# Antibody variants against an HxlR family regulator

The target is an HxlR family transcriptional regulator from Marinococcus: MMDPFQAHCEMEVTLAVISGKWKADIVQILSDGTPRRYGFFQKILPEVTPKILTNQLRELENAGILTRAIYPEVPVRVEYQLTEAGTGLLPILEALEIWAQSYTKKIR

The starting binder is an antibody Fv: VH: QVQLVQSGAEVKKPGASVKVSCKAFGYLTNIKDIHWVRQAPGQGLEWVGWIKMIDGKTNYAQKFQGRVTMTRDTSISTAYMELSRLRSDDTAVYYCARALRVSAALNRWGQGTMVTVSS VL: DIQMTQSPSSVSASVGDRVTIACRASESVSNYLNWYQQRPGKAPQLLIYAATNLLSGVPSRFSGSGSGTDFTLTINSLQPEDFATYYCQQSYSSRYTFGGGTKLEIK

Predicted starting complex, target first:
């Protein structure tokens, strides 16, 4: 996987950050600002395997798109939340969704 | 491609209840909010309410408080609208629609479900 | 709830005409104003979101303007497929409201 900080242009950075089958979905699940536990993503995305979900979350964390907070309770509580950079992706993802609607109509 | 498919037409008597379903197909089916909008014959669009597919929270137009209940089942990506104590002026086409997250505009619409209330 | 007032309620026009439809909100909705087209017997379809943004695939003869309380939909050089009913709708508050609609009929 391409490290977003080794990219050759600004578009390559964006694509590296959001590439992956589930990354856009994860960002949108977090879009209302509510911290969410791991199991919540599994509930909303029942098709995703734990291995894939864990990898996608880790990649988004490493890219600075979300944070993973660990609370030393019994049992341990782990929550995910968008960063400021991650929140900045929301209007971009919306524009891509709108574009894709027009695109798929035309190629049918 | 995102598609919203609604249950079939219903004929009801005054005082009865109706439950309309809206099944979402495609990506992001459990993430985007589902709105319900109705249109009486020859009339304009009337917003009924929304449900957040993600957590089940709802908000209803004041006119429908106490008579409408919106629910969802994320295992089958389906939203429901139930309207109780039906009266003849509830006769309308009921649409479900999916809102965009940031602009909150309703960019995908179901085919509509005709609900007829007659004595 | 925020009231949305559309004018005119109907307009008769010819192919090639320019038509302007107004929408007024009872209080500011910022730019959270959307426009829909509904052809007879069909579900509504989104045309413009956030007051001024054309949905991808909508012809450029459509445009939206305004902010706050006063908004306008303009159709330049009407085409036969544009004869439909148009609705504005605010998405600013937690309870959405639609304008009463403007029916655009062929003259």
């Amino acid at each position: 996987m391409m490290d977003p900080f080794q990219a050759h242009c600004e578009m390559e950075v964006t694509l590296a950050v959001i590439s992956g089958k589930w990354k856009a979905d994860i960002v949108q699940i977090l879009s209302d600002g509510t911290p969410r536990r791991y199991g919540f993503f599994q509930k909303i995305l029942p098709e995703v395997t734990p291995k894939i979900l864990t990898n996608q979350l880790r990649e988004l964390e490493n890219a600075g798109i979300l944070t993973r907070a660990i609370y030393p309770e019994v049992p341990v509580r782990v929550e995910y939340q968008l960063t400021e950079a991650g929140t900045g992706l929301l209007p971009i993802l919306e524009a891509l969704e709108i574009w894709a609607q027009s695109y798929t109509k035309k190629i049918r | 491609q995102v598609q919203l498919v609604q249950s079939g037409a219903e004929v009801k008597k005054p005082g009865a209840s109706v439950k309309v379903s809206c099944k979402a197909f495609g990506y992001l089916t459990n993430i985007k909010d589902i709105h319900w909008v109705r249109q009486a014959p020859g009339q304009g669009l009337e917003w009924v309410g929304w449900i957040k597919m993600i957590d089940g929270k709802t908000n209803y137009a004041q006119k429908f408080q106490g008579r409408v209940t919106m629910t969802r089942d994320t295992s089958i990506s389906t939203a429901y609208m139930e309207l109780s104590r039906l009266r003849s002026d509830d006769t309308a086409v009921y649409y479900c629609a999916r809102a965009l997250r940031v602009s909150a505009a309703l960019n995908r619409w179901g085919q509509g479900t005709m609900v007829t209330v007659s004595s | 709830d925020i009231q949305m007032t559309q004018s005119p309620s109907s307009v008769s026009a010819s192919v090639g005409d320019r038509v302007t439809i107004a929408c007024r909100a009872s209080e500011s909705v910022s730019n959270y104003l959307n426009w829909y087209q509904q052809r007879p017997g069909k579900a509504p379809q989104l045309l413009i979101y956030a007051a001024t943004n054309l949905l991808s695939g909508v012809p450029s003869r459509f445009s939206g303007s305004g902010s706050g309380t006063d908004f306008t939909l303009t159709i330049n050089s009407l085409q036969p497929e544009d004869f439909a009913t148009y609705y504005c709708q605010q998405s600013y508050s937690s309870r959405y409201t639609f304008g009463g609609g403007t029916k655009l009929e062929i003259k």

The site is mostly helical, with acidic E94 and E97 among hydrophobic L90, P91, L93 and I98, and a further patch around D25, Q28 and F40. Target residues have no prefix, while H: and L: mark the binder's heavy and light chains, each numbered sequentially.

All structures and binding outcomes here are computed, not measured. Each step modifies the template, the best design so far.

## Step 1

H:L100 packs against E94 and I98, and H:V102 against L90 and E94. Judge H:L100S with H:V102N: does predicted binding drop?

Yes, it drops. The variant cannot be placed reliably, so the loss of hydrophobic packing is only a plausible cause.

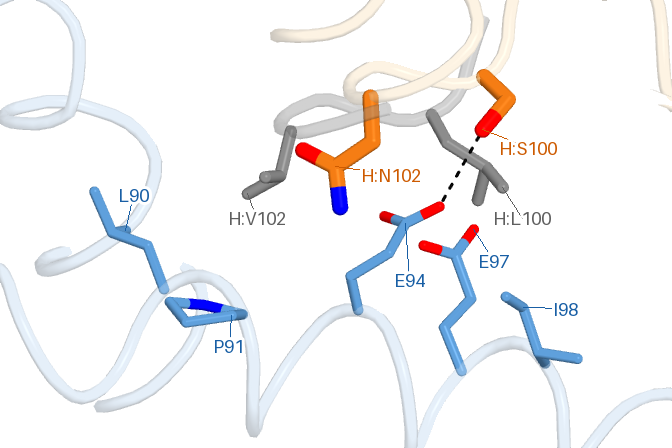
H:L100S and H:V102N near target L90, E94 and I98, with old side chains gray, new ones orange and target residues blue. Here and below, any dashes link polar atoms that lie close in one sampled model; the description keeps to bonds found in a majority of the models.

## Step 2

H:L100K replaces the leucine against E94 and I98, and H:R108S an arginine touching Q101. Is this variant predicted to outperform the template?

No, it underperforms. Its pose is uncertain, but position H:100 may need hydrophobicity more than a charge complementary to E94.

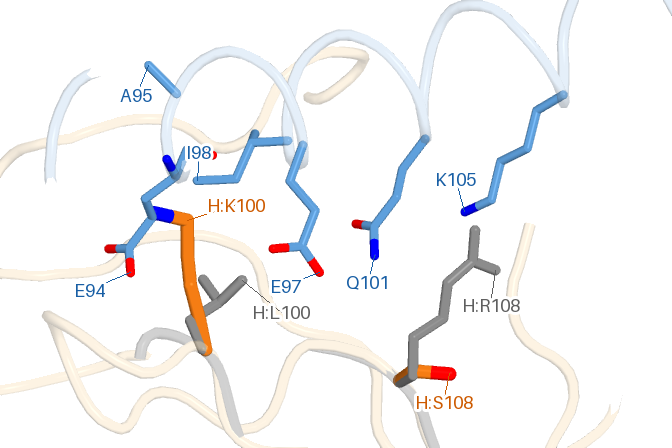
H:L100K and H:R108S, overlaid on the template's pose, near target E94, I98 and Q101.

## Step 3

H:K32 hydrogen-bonds to Q28 and salt-bridges E97, while H:R101's side chain bonds to S31. How does H:K32G with H:R101V stack up against the template?

Roughly level in predicted binding, so neither is kept. Those contacts vanish, the backbone bond from H:101 to E94 survives, and H:Q1 bonds to T104. The replacements may offset each other.

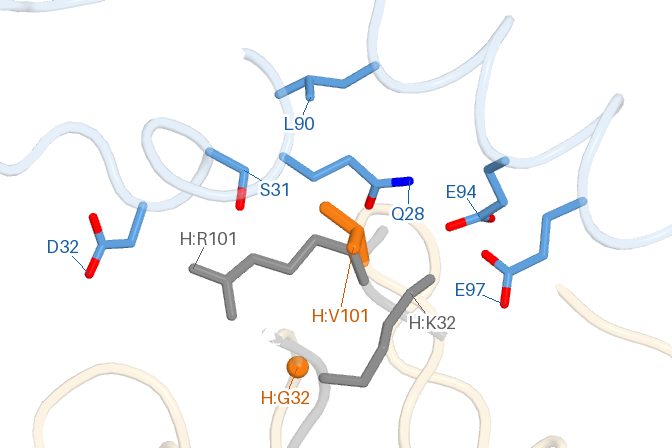
H:K32G and H:R101V near target Q28, S31, E94 and E97.

## Step 4

H:L28 rests against D25, and H:R101 bonds to S31 and E94. Would H:L28K with H:R101L hurt the binder's grip?

No, predicted binding improves greatly, and this becomes the template. H:K28 salt-bridges D25 and touches W22 and L45, while H:L101 packs against Q28 and L90. Both charge pairing and hydrophobic burial could contribute.

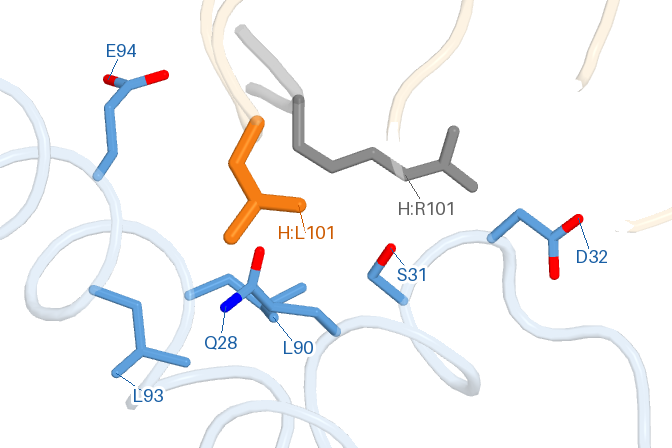
H:R101L near target Q28, S31, L90 and L93.

## Step 5

H:D55 salt-bridges R36 and touches F40, but lies near acidic D32. L:S56 bonds to S102. Is H:D55Q with L:S56H a help, a hindrance or neither?

A large predicted hindrance. H:Q55 bonds to D32, and L:H56 keeps the S102 bond while touching W99. However, the salt bridges from H:55 to R36 and H:K52 to D32 disappear, probably outweighing those gains.

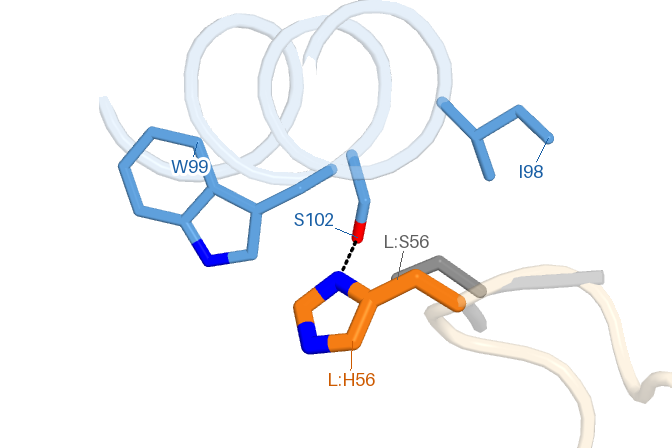
L:S56H near target I98, W99 and S102.

## Step 6

H:K32 engages Q28 and E97, and H:V102 lies against L90, P91 and E94. Judge H:K32R with H:V102A: does predicted binding drop?

No, it climbs, and both replacements join the template. Each position keeps its partners, and L:Y49 gains contact with E94. A subtly better fit is possible, though the contacts explain little.

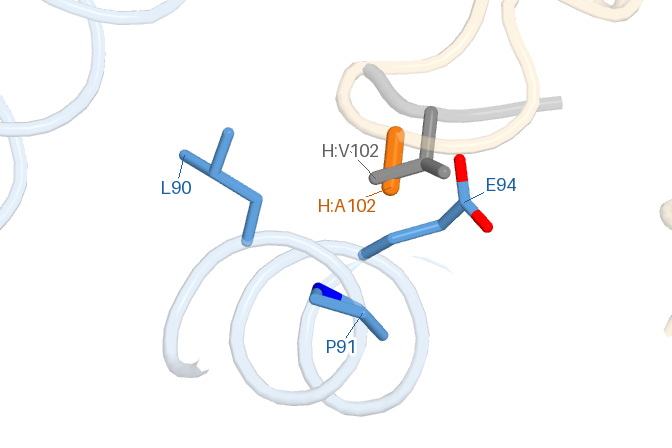
H:V102A near target L90, P91 and E94.

## Step 7

H:L101 packs against Q28, L90 and L93, and H:N107 bonds to Q101. Does H:L101P with H:N107D outperform the template?

No, it is predicted to underperform. Proline, lacking an amide hydrogen, loses the backbone bond to E94 and merely packs there. H:D107 gives up the Q101 bond and sits near negative E97. Either change could be costly.

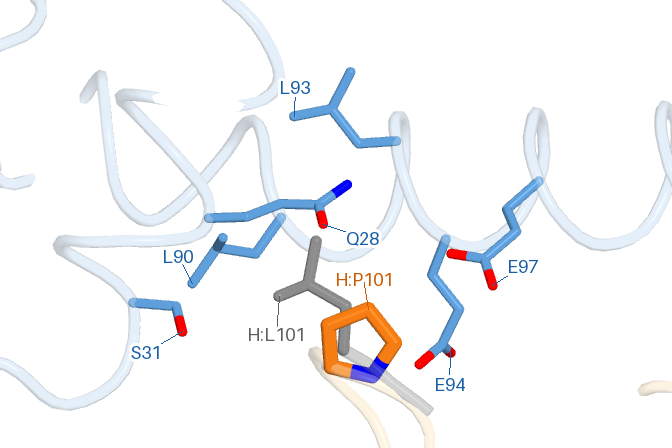
H:L101P near target Q28, L90, L93 and E94.

## Step 8

H:R32 holds Q28 and E97, while H:L101 nestles among Q28, L90 and L93. How does H:R32Q with H:L101H compare with the template?

Far behind in predicted binding. Glutamine makes no lasting contact. Histidine touches S31 and bonds to L90's backbone, while H:L100 leaves I98 and H:A102 leaves L90 and P91. A shifted CDR-H3 loop may compound the missing salt bridge.

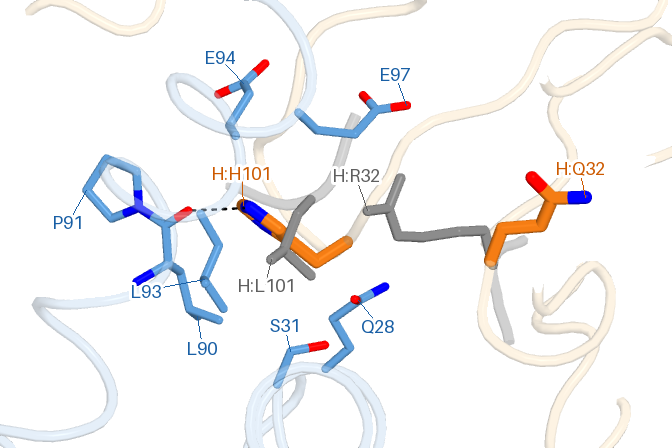
H:R32Q and H:L101H near target Q28, S31, L90 and E97.

## Step 9

H:L100 contacts E94 and I98, and L:L55 also touches I98. Would H:L100E with L:L55Y hurt the grip?

Yes, modelled binding weakens. Glutamate keeps the packing but is probably repelled by E94 and E97. L:Y55 gains a hydrogen bond to Q101, but those from H:N107 to Q101 and L:S56 to S102 are lost.

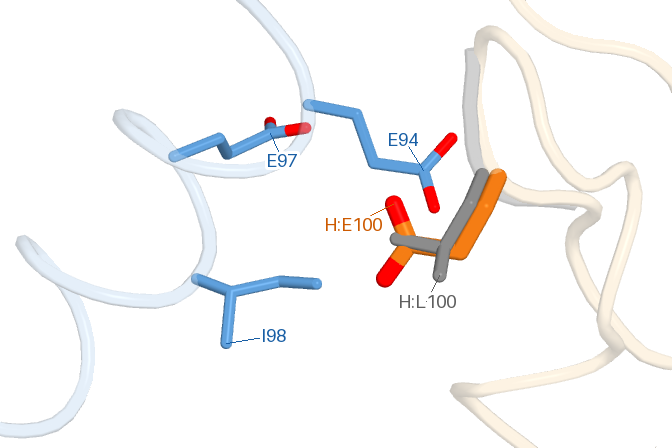
H:L100E near target E94, E97 and I98.

## Step 10

H:R98 salt-bridges E97, and H:L101 reaches Q28, L90 and L93. What is your verdict on H:R98L with H:L101V: help, hindrance or neither?

A predicted hindrance. H:L98 finds no stable partner, and the shorter H:V101 contacts only E94. Lost charge pairing and lost packing are both plausible causes.

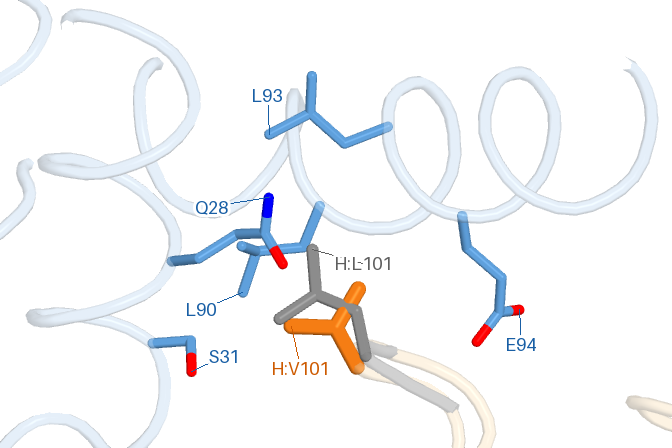
H:L101V near target Q28, L90, L93 and E94.

## Step 11

H:A104 only grazes E94, as H:R108 does Q101. Judge H:A104K with H:R108T: does predicted binding drop?

No, it climbs, making this the template. Lysine still only brushes E94, and threonine has no persistent contact, so the contacts do not explain the gain. Longer-range attraction to the acidic helix is one possibility.

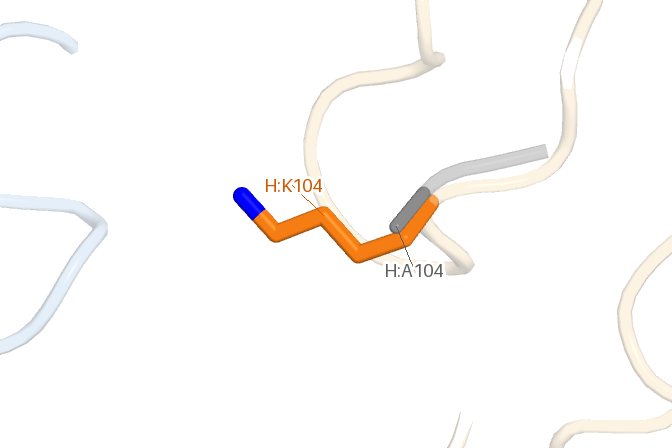
H:A104K, with no target residue close enough to draw.

## Step 12

H:L101 packs against Q28, L90 and L93, and H:S103 bonds to E94 through backbone and side chain. Does H:L101K with H:S103H outperform the template?

No, its predicted binding is far weaker. Histidine keeps the E94 bonds and adds contact with P91, but lysine retains only its backbone bond to E94, and H:R32 loses Q28. Trading leucine's packing for a charge probably contributes.

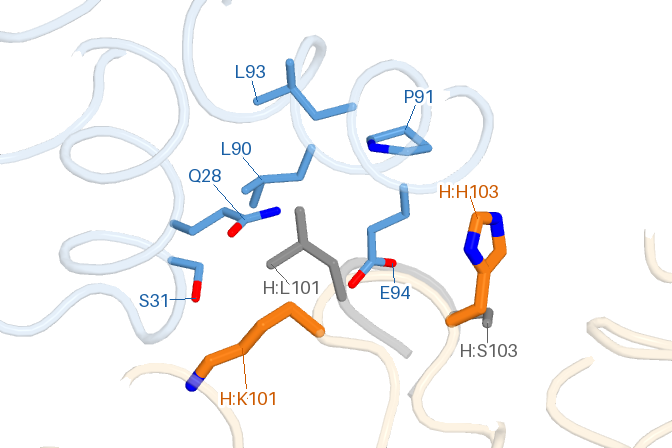
H:L101K and H:S103H near target Q28, L90, P91 and E94.

## Step 13

H:A102 touches L90, P91 and E94, and L:L55 touches I98. How does H:A102Y with L:L55I stack up against the template?

Roughly level in the prediction, so the template stays. Both positions keep their partners, though L:S56 loses its S102 bond. Position H:102 apparently has room for a ring.

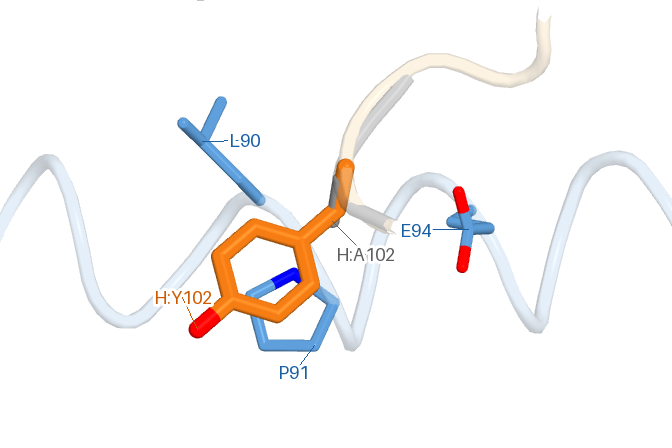
H:A102Y near target L90, P91 and E94.

## Step 14

H:I31 leans on Q28, and H:R32 bonds to Q28 and E97. Would H:I31S with H:R32D hurt the grip?

Yes, binding is expected to weaken. Serine still touches Q28, but aspartate holds neither of arginine's partners. Reversing the charge that faced E97 is a likely cause.

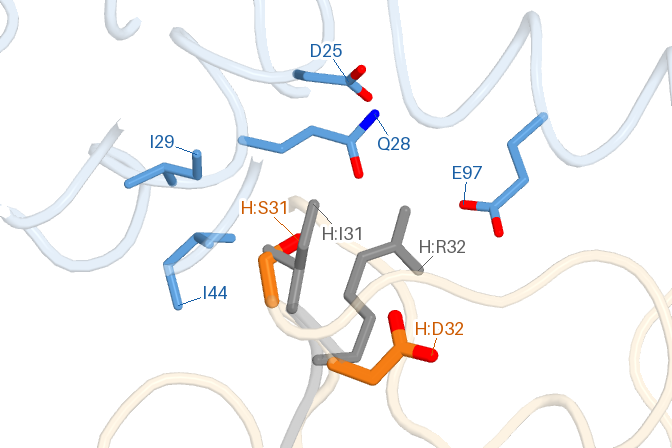
H:I31S and H:R32D near target D25, Q28 and E97.

## Step 15

In this template H:K28 salt-bridges E47, and H:A102 packs against L90, P91 and E94. Is H:K28N with H:A102G a help, a hindrance or neither?

A hindrance to computed binding. Asparagine trades the salt bridge for a hydrogen bond to Q28. Glycine keeps its backbone bond to E94 but loses the packing, and H:L101's bond to E94 disappears. Lost charge and a looser loop may both matter.

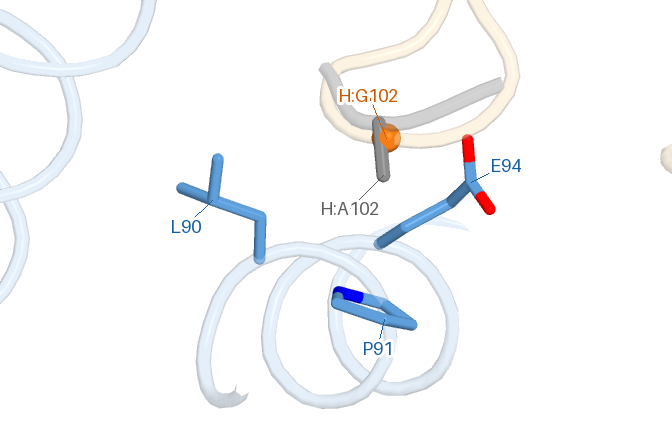
H:A102G near target L90, P91 and E94.

## What the target wants

The best design comes from step 11 and is predicted to bind far better than the start. It carries H:L28K, H:K32R, H:R101L, H:V102A, H:A104K and H:R108T: VH: QVQLVQSGAEVKKPGASVKVSCKAFGYKTNIRDIHWVRQAPGQGLEWVGWIKMIDGKTNYAQKFQGRVTMTRDTSISTAYMELSRLRSDDTAVYYCARALLASKALNTWGQGTMVTVSS VL: DIQMTQSPSSVSASVGDRVTIACRASESVSNYLNWYQQRPGKAPQLLIYAATNLLSGVPSRFSGSGSGTDFTLTINSLQPEDFATYYCQQSYSSRYTFGGGTKLEIK

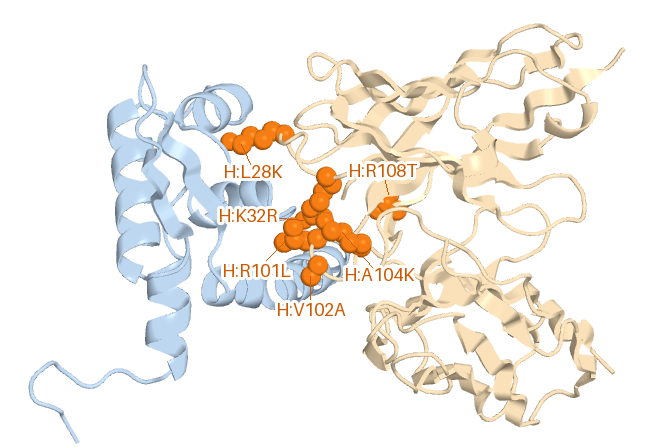
The final complex, with the target pale blue, the binder pale orange and side chains that differ from the start as orange spheres.

Because replacements came in pairs, preferences at single positions are inferences. The predictions favor a hydrophobic CDR-H3 tip, with leucine at H:100 against I98 and leucine at H:101 against L90 and L93. H:102 appears to need a side chain on L90 and P91, for which alanine suffices. The backbone of H:101 to H:103 anchors E94, while L:Y49 and L:L55 cover I98.

Around this core they favor complementary charges: arginines at H:32 and H:98 for E97, lysine at H:28 for D25 or E47, H:K52 for D32, and H:D55 for R36. Neutral, polar H:N107 and L:S56 suit Q101 and S102. H:K104 with H:T108 is also favored, for unclear reasons.

The predictions disfavor acidic side chains facing E94 or E97, polar or charged replacements for the core leucines, proline at H:101, glycine at H:102, and exchanging salt bridges for neutral hydrogen bonds.